Biochemist: The target is a Myb/SANT-like DNA-binding domain-containing protein from Pleurodeles waltl.

Target sequence: MARVSGERAPAFTSEELERLVDGVLPQYRLIYGTPEQQVSANQKKGIWRAIAKDERTLGVYDRRSTHCRKRWEDLRRWARKTAEAQLGMASQ

Starting nanobody, numbered sequentially along the chain: QLQLVESGGGLVQAGGSMRLSCAASGTLRNSVVGWHRQAPGKQRELVAKIDIFDTDRDDSVKGRFTISRDNTKNTVYLQMNSLKVEDTAVYYCAAVSLTSGFKLYWGQGTQVTVSS

Predicted structure:
């Protein structure tokens, strides 16, 4: 590859991931709960903006709301797959 | 380094109940936690798990075992009811940390012996 287009954001550090999880879990039902528990789409955007603002206080990288949301969704998917495999392998 | 310590095992008569505890040296709110058991001559098997997103429970023992979590105490519990002799095993808690590179941590195990 002659040139990589733009620089990718660095991977979240362990500290950033801890902050991300701590930011999302108290808000989990508001984002992902039942229709009665969930807030509006605009309110969800506000939650993600606040999470991103908290991430930026770590001084590691300029994390934006969409990046935090995507990282969380990837973490959920990957954690489920990886944790199930590791726990299942330990049973063998 | 997360350390896990099981407690609450011992001798119990068939039909009885027992609650195991798994105390962690740090937070478990960022971990998927499972209870495993290993009976003499058998492979270790997962008997219950709980994650950080939604509570998932494995009823591999026909709904007799219930896992729960208390994040304020960094502790996970296994409530075992209607115990049978075949539940006799060493019970281990295990945790997979979502924020420490998915490292798998094990406790030392606690013996549960169910007498007829």

Structural biologist: All structures and binding outcomes here are computer predictions, not measurements.

Biochemist: What does D54Y do in the binder's CDR2?

Structural biologist: The starting nanobody has no reliable position on the target, so Asp54 has no contacts to describe. Predicted affinity is about the same with tyrosine. The mutant cannot be placed either, and the parent sequence, meaning the best design so far, stays.

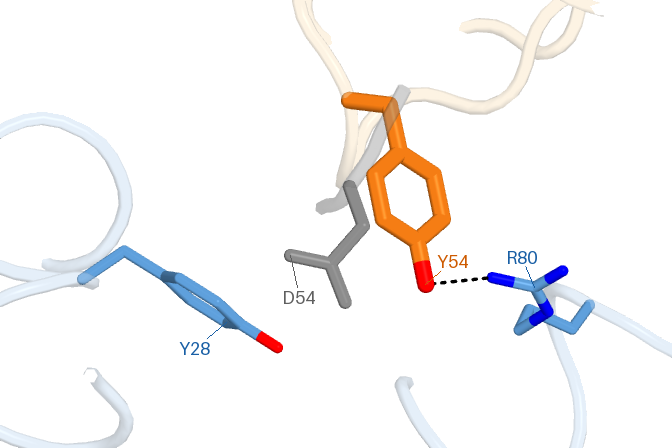
D54Y, with the old side chain in gray, the new one in orange, and target Tyr28 and Arg80 in blue. These views use one predicted model apiece and draw its polar contacts as dashes; only those that persist from model to model count as bonds in the text.

Biochemist: And D54N, at the same position?

Structural biologist: Again Asp54 has no known partner, and the mutant comes out level in the prediction. Removing the charge leaves the docking uncertain, so the edit is dropped.

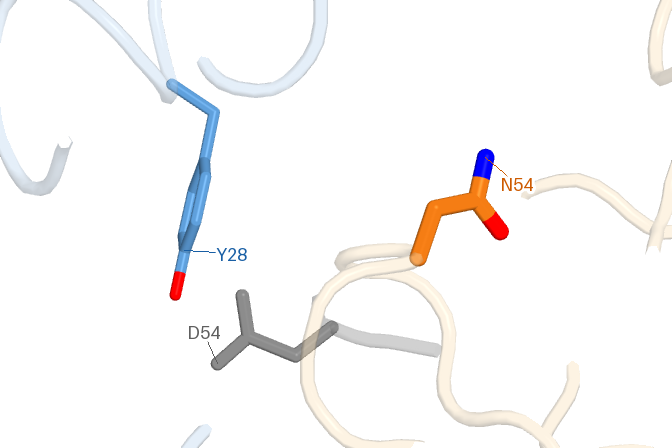
D54N, shown with target Tyr28.

Biochemist: What about I52L, also in CDR2?

Structural biologist: Ile52 has no dependable contacts, and predicted affinity hardly moves. Shifting the side chain's branch point gives no clear binding mode, so isoleucine stays.

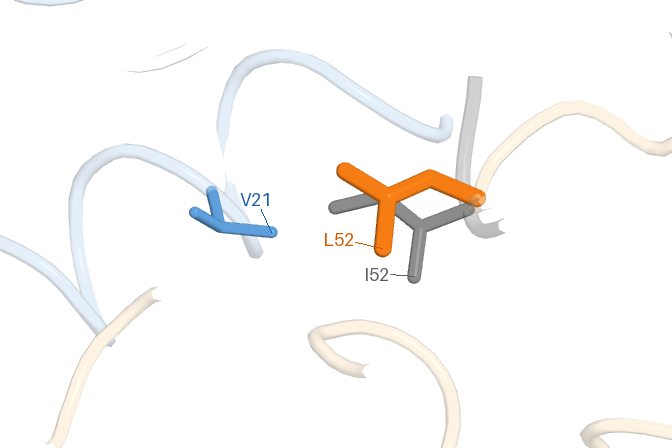
I52L, shown with target Val21.

Biochemist: Suppose a CDR1 edit joins it, as R29Q+I52L?

Structural biologist: Neither the binder's Arg29 nor its Ile52 has an assignable partner. This mutant comes out behind in the prediction and is discarded. Without a trustworthy complex, contacts cannot explain why.

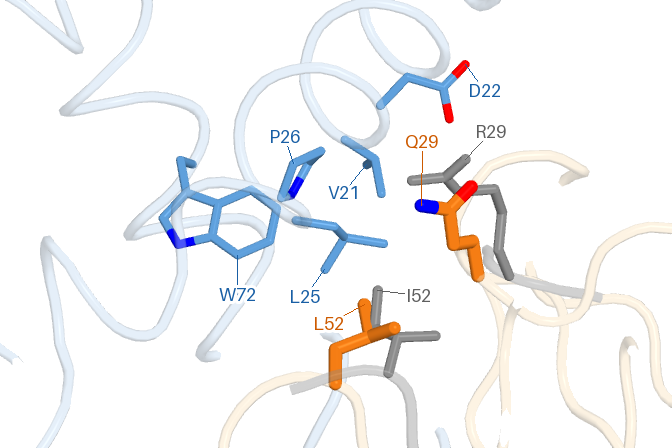
R29Q+I52L, shown with target Val21, Asp22, Leu25, Pro26 and Trp72.

Biochemist: How does I52D+V96I fare, spanning CDR2 and CDR3?

Structural biologist: What Ile52 and Val96 touch is unknown in this parent sequence. Predicted affinity decreases, and neither edit is kept. The placement remains uncertain, and I cannot separate the added charge from the added bulk.

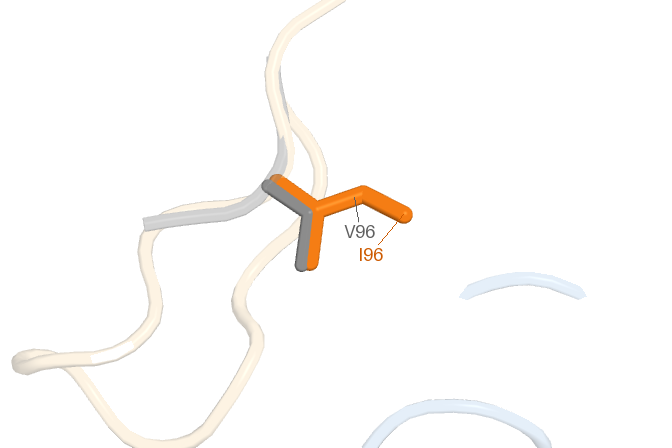
V96I, with the old binder laid onto the new pose and no target residue near enough to draw.

Biochemist: What happens with N30Y, in CDR1?

Structural biologist: Asn30 likewise has no defined contacts. The modelled interface improves greatly, and this mutant becomes the parent sequence. The nanobody now has a credible pose, with Tyr30 lying against Glu18, Val21 and Asp22 on a target helix and hydrogen bonding to Asp22. Tyrosine probably suits this mixed patch because its ring can cover the valine while its hydroxyl can pair with an acid.

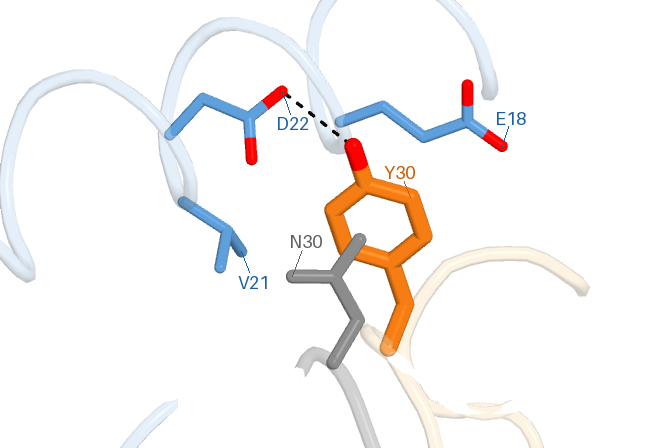
N30Y, shown with target Glu18, Val21 and Asp22.

Biochemist: From there, what does Y30W+V96T do?

Structural biologist: Tyr30 holds the patch just described, while Val96 rests against target Thr82 and Gln86. Predicted affinity decreases sharply, so both edits are rejected. The mutant no longer docks convincingly. Tryptophan is bulkier and lacks the hydroxyl, and threonine makes a packing side chain more polar; either or both could be responsible.

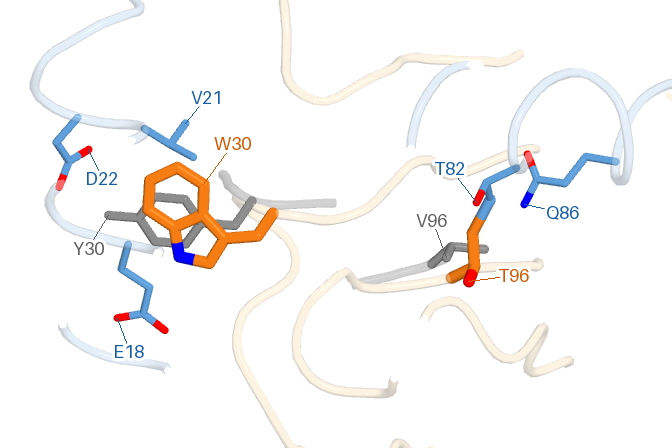
Y30W+V96T, shown with target Glu18, Val21, Asp22, Thr82 and Gln86.

Biochemist: What about L98I+S100R, both in CDR3?

Structural biologist: Leu98 sits against target Ala79, and Ser100 only grazes target Ser14. The pair comes out ahead in the prediction and is carried forward. Ile98 touches Leu75 as well as Ala79, while Arg100 leans on Ser14 and forms a salt bridge with target Glu18. Elsewhere, binder Thr99 gains a hydrogen bond to Glu18, and binder Arg44 loses contact with target Ala90. Charge pairing and extra hydrophobic packing may both help, but neither edit can be credited alone.

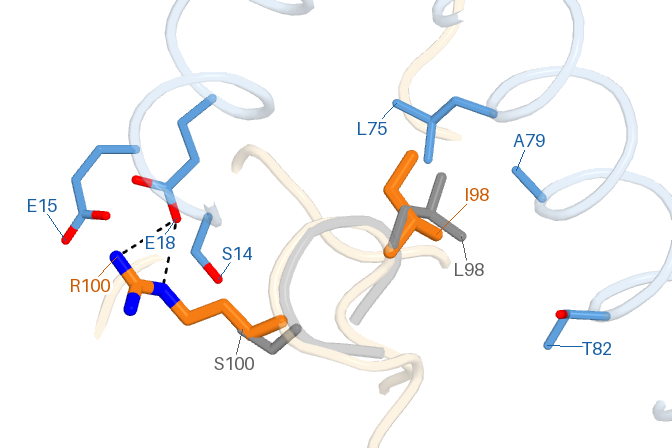
L98I+S100R, shown with target Ser14, Glu15, Glu18, Leu75, Ala79 and Thr82.

Biochemist: And Y30K+D58N?

Structural biologist: Tyr30 still covers target Glu18, Val21 and Asp22, with its hydrogen bond to Asp22; Asp58, in CDR2, has no consistent partner. The modelled interface deteriorates badly, and the parent sequence stands. Lys30 touches Glu18 and Val21 and forms salt bridges with Glu18 and Asp22, while Asn58 stays unengaged. I suspect that charge pairing cannot replace tyrosine's fit, though an effect of D58N is not excluded.

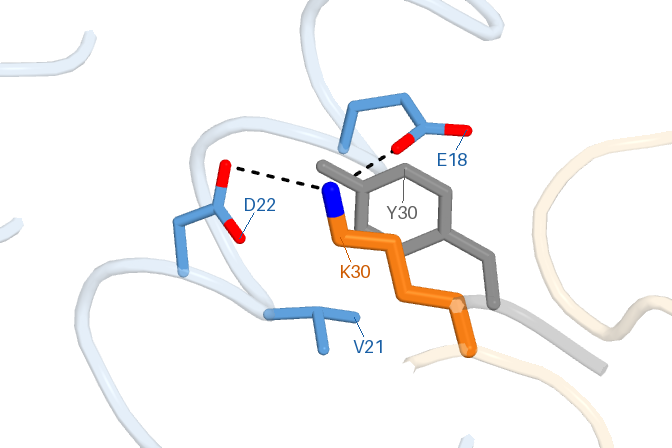
Y30K, shown with target Glu18, Val21 and Asp22.

Biochemist: What does T99A do in CDR3?

Structural biologist: Thr99 nestles against target Leu17 and Glu18, hydrogen bonds to Glu18, and bonds through its backbone to Ser14. Predicted affinity decreases, so threonine stays. Ala99 retains the backbone bond and still touches Glu18, but loses the Leu17 contact and the Glu18 hydrogen bond. That suggests threonine's methyl and hydroxyl suit this half nonpolar, half acidic spot.

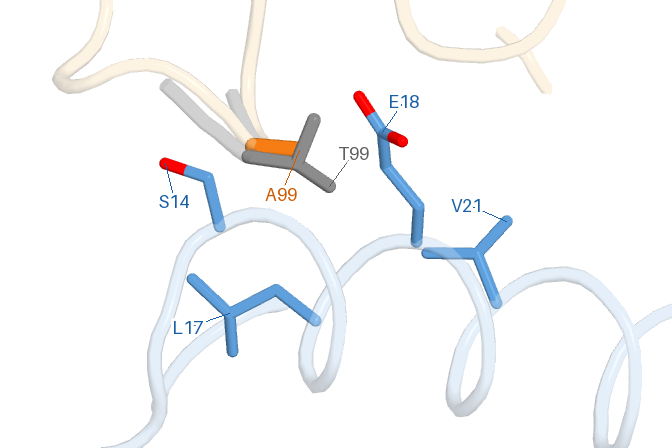
T99A, shown with target Ser14, Leu17, Glu18 and Val21.

Biochemist: How does I52L behave in the current parent sequence?

Structural biologist: Ile52 now contacts target Val21. The modelled interface is essentially unchanged, and the edit is not kept. Leu52 meets the same valine, so these similar hydrophobic side chains seem interchangeable here.

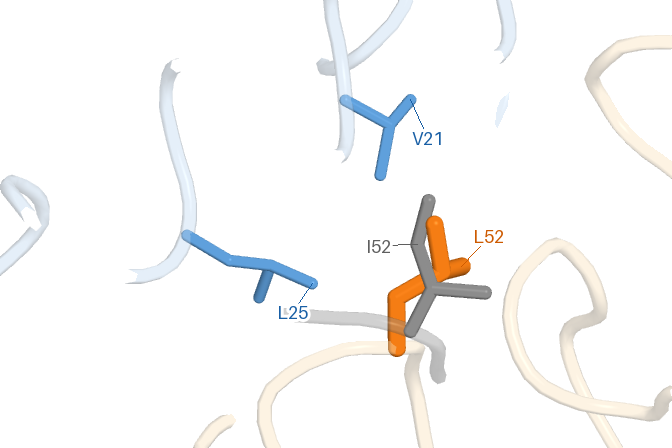
I52L, shown with target Val21 and Leu25.

Biochemist: And D51E+D56P, in the same loop?

Structural biologist: Asp51 has no lasting contact, whereas Asp56 forms a salt bridge with target Arg80. The mutant comes out level in the prediction and is set aside. Neither new residue holds the target steadily, but binder Val32 gains contact with target Leu87, and binder Leu46 with target Gly88 and Met89. Either the bridge matters little or the new packing offsets its loss.

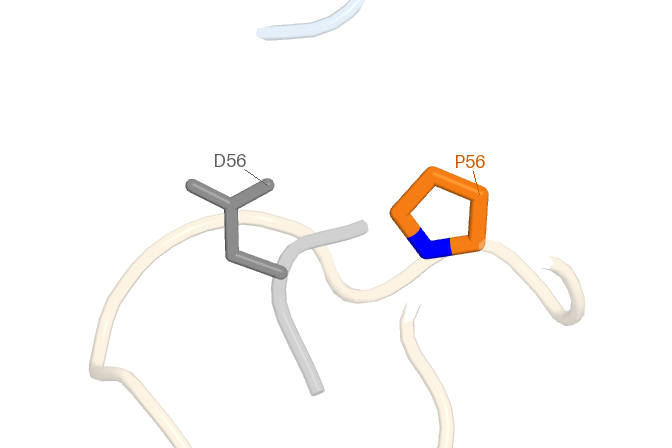
D56P, with the old binder laid onto the new pose and no target residue near enough to draw.

Biochemist: What about V32A+R100S?

Structural biologist: Val32, in CDR1, only brushes target Ala79, Ala83 and Gln86; Arg100 touches target Ser14 and pairs with Glu18. This mutant comes out behind in the prediction, so both residues stay. Ala32 skims Ala83 and Leu87, Ser100 scarcely reaches Ser14, and Glu18 loses both the salt bridge and its hydrogen bond with binder Thr99. This fits a useful role for Arg100, although trimming Val32 may contribute.

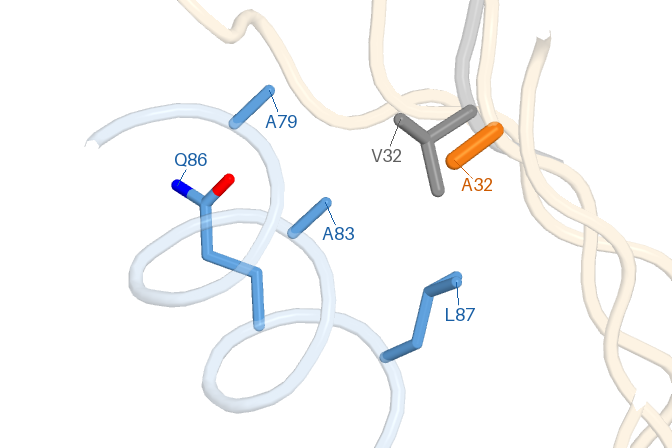
V32A, shown with target Ala79, Ala83, Gln86 and Leu87.

Biochemist: What does D54G do?

Structural biologist: Binder Asp54 now forms a salt bridge with the target's Arg29. Predicted affinity holds about steady, and the parent sequence is retained. Gly54 has no regular partner, while binder Val32 gains packing against target Leu87. The bridge appears dispensable, perhaps because water competes for these charges.

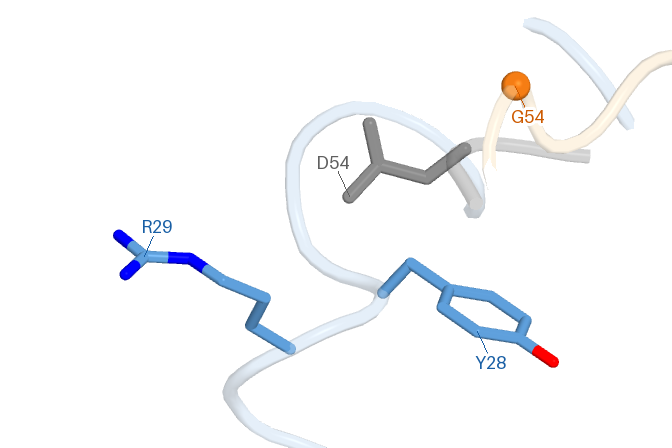
D54G, shown with target Tyr28 and Arg29.

Biochemist: And R29Y, in the binder's CDR1?

Structural biologist: That arginine makes a salt bridge with target Asp22. The modelled interface is about as good with tyrosine, and the edit is not adopted. Tyr29 instead lies against target Val21 and Leu25, plausibly an even trade of charge pairing for hydrophobic contact.

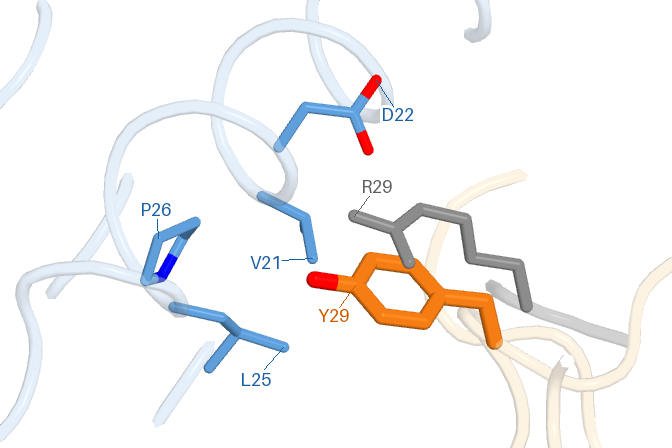
R29Y, shown with target Val21, Asp22, Leu25 and Pro26.

Biochemist: What happens with F102G, in CDR3?

Structural biologist: Phe102 rests against target Trp78, Ala79 and Thr82. Predicted affinity increases, and the edit joins the parent sequence. Gly102 makes a backbone hydrogen bond to target Gln86. Binder Val32 gains contact with target Leu87, and framework Leu46 with target Met89 and Ala90, while binder Ile98 leaves target Leu75. Losing the ring and gaining backbone freedom may let the nanobody settle against the helix end and the following loop.

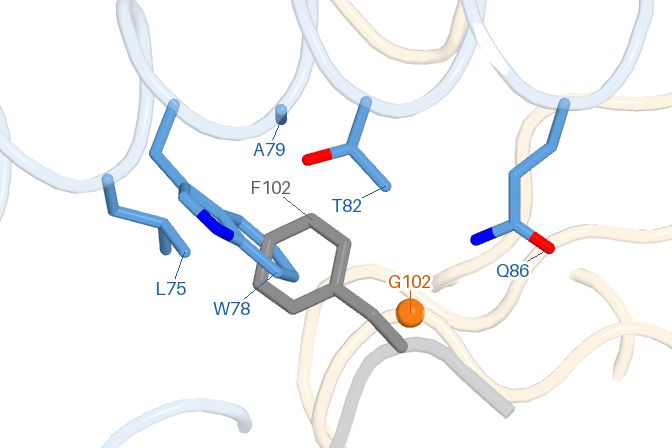
F102G, shown with target Leu75, Trp78, Ala79, Thr82 and Gln86.

Biochemist: Which design is best overall?

Structural biologist: The one carrying N30Y+L98I+S100R+F102G. It comes out far ahead of the start in the prediction, with a confidently modelled interface.

Its sequence: QLQLVESGGGLVQAGGSMRLSCAASGTLRYSVVGWHRQAPGKQRELVAKIDIFDTDRDDSVKGRFTISRDNTKNTVYLQMNSLKVEDTAVYYCAAVSITRGGKLYWGQGTQVTVSS

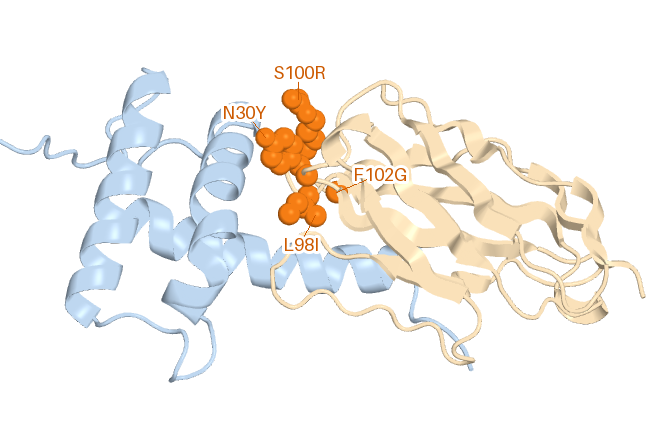
The final complex, with the target in pale blue, the binder in pale orange, and side chains that differ from the start as orange spheres.

Biochemist: So what does this target want from a binder?

Structural biologist: The predictions favor combined packing and polar bonding along the target's helical face from Ser14 to Leu25. Binder Tyr30 has the strongest support, covering Val21 and bonding to Asp22. Thr99 supplies a small hydroxyl-bearing side chain at target Leu17 and Glu18. A positive Arg100 also appears to suit Glu18, though it is never changed alone. Binder position 52 accepts isoleucine or leucine, and position 29 arginine or tyrosine.

Across target Trp72 to Ala90, the favored design relies largely on hydrophobic contacts. Binder Phe53 meets Trp72, Arg76 and Ala79; Ile98 meets Ala79; Val32 and Val96 meet Leu87; Leu104 meets Gln86; and Leu46 covers the loop from Gly88 to Ala90. Binder His36 and Lys49 add hydrogen bonds to the target backbone. Those roles come from the modelled structure, whereas a single edit supports glycine over phenylalanine at binder position 102.

The predictions argue against trimming Thr99 to alanine and, on the evidence of paired edits, against tryptophan or lysine at position 30 and serine at 100. They also give little reason to chase salt bridges for their own sake: those of binder Arg29, Asp54 and Asp56 can go with little predicted change, and the Lys30 mutant falls far behind despite forming new ones.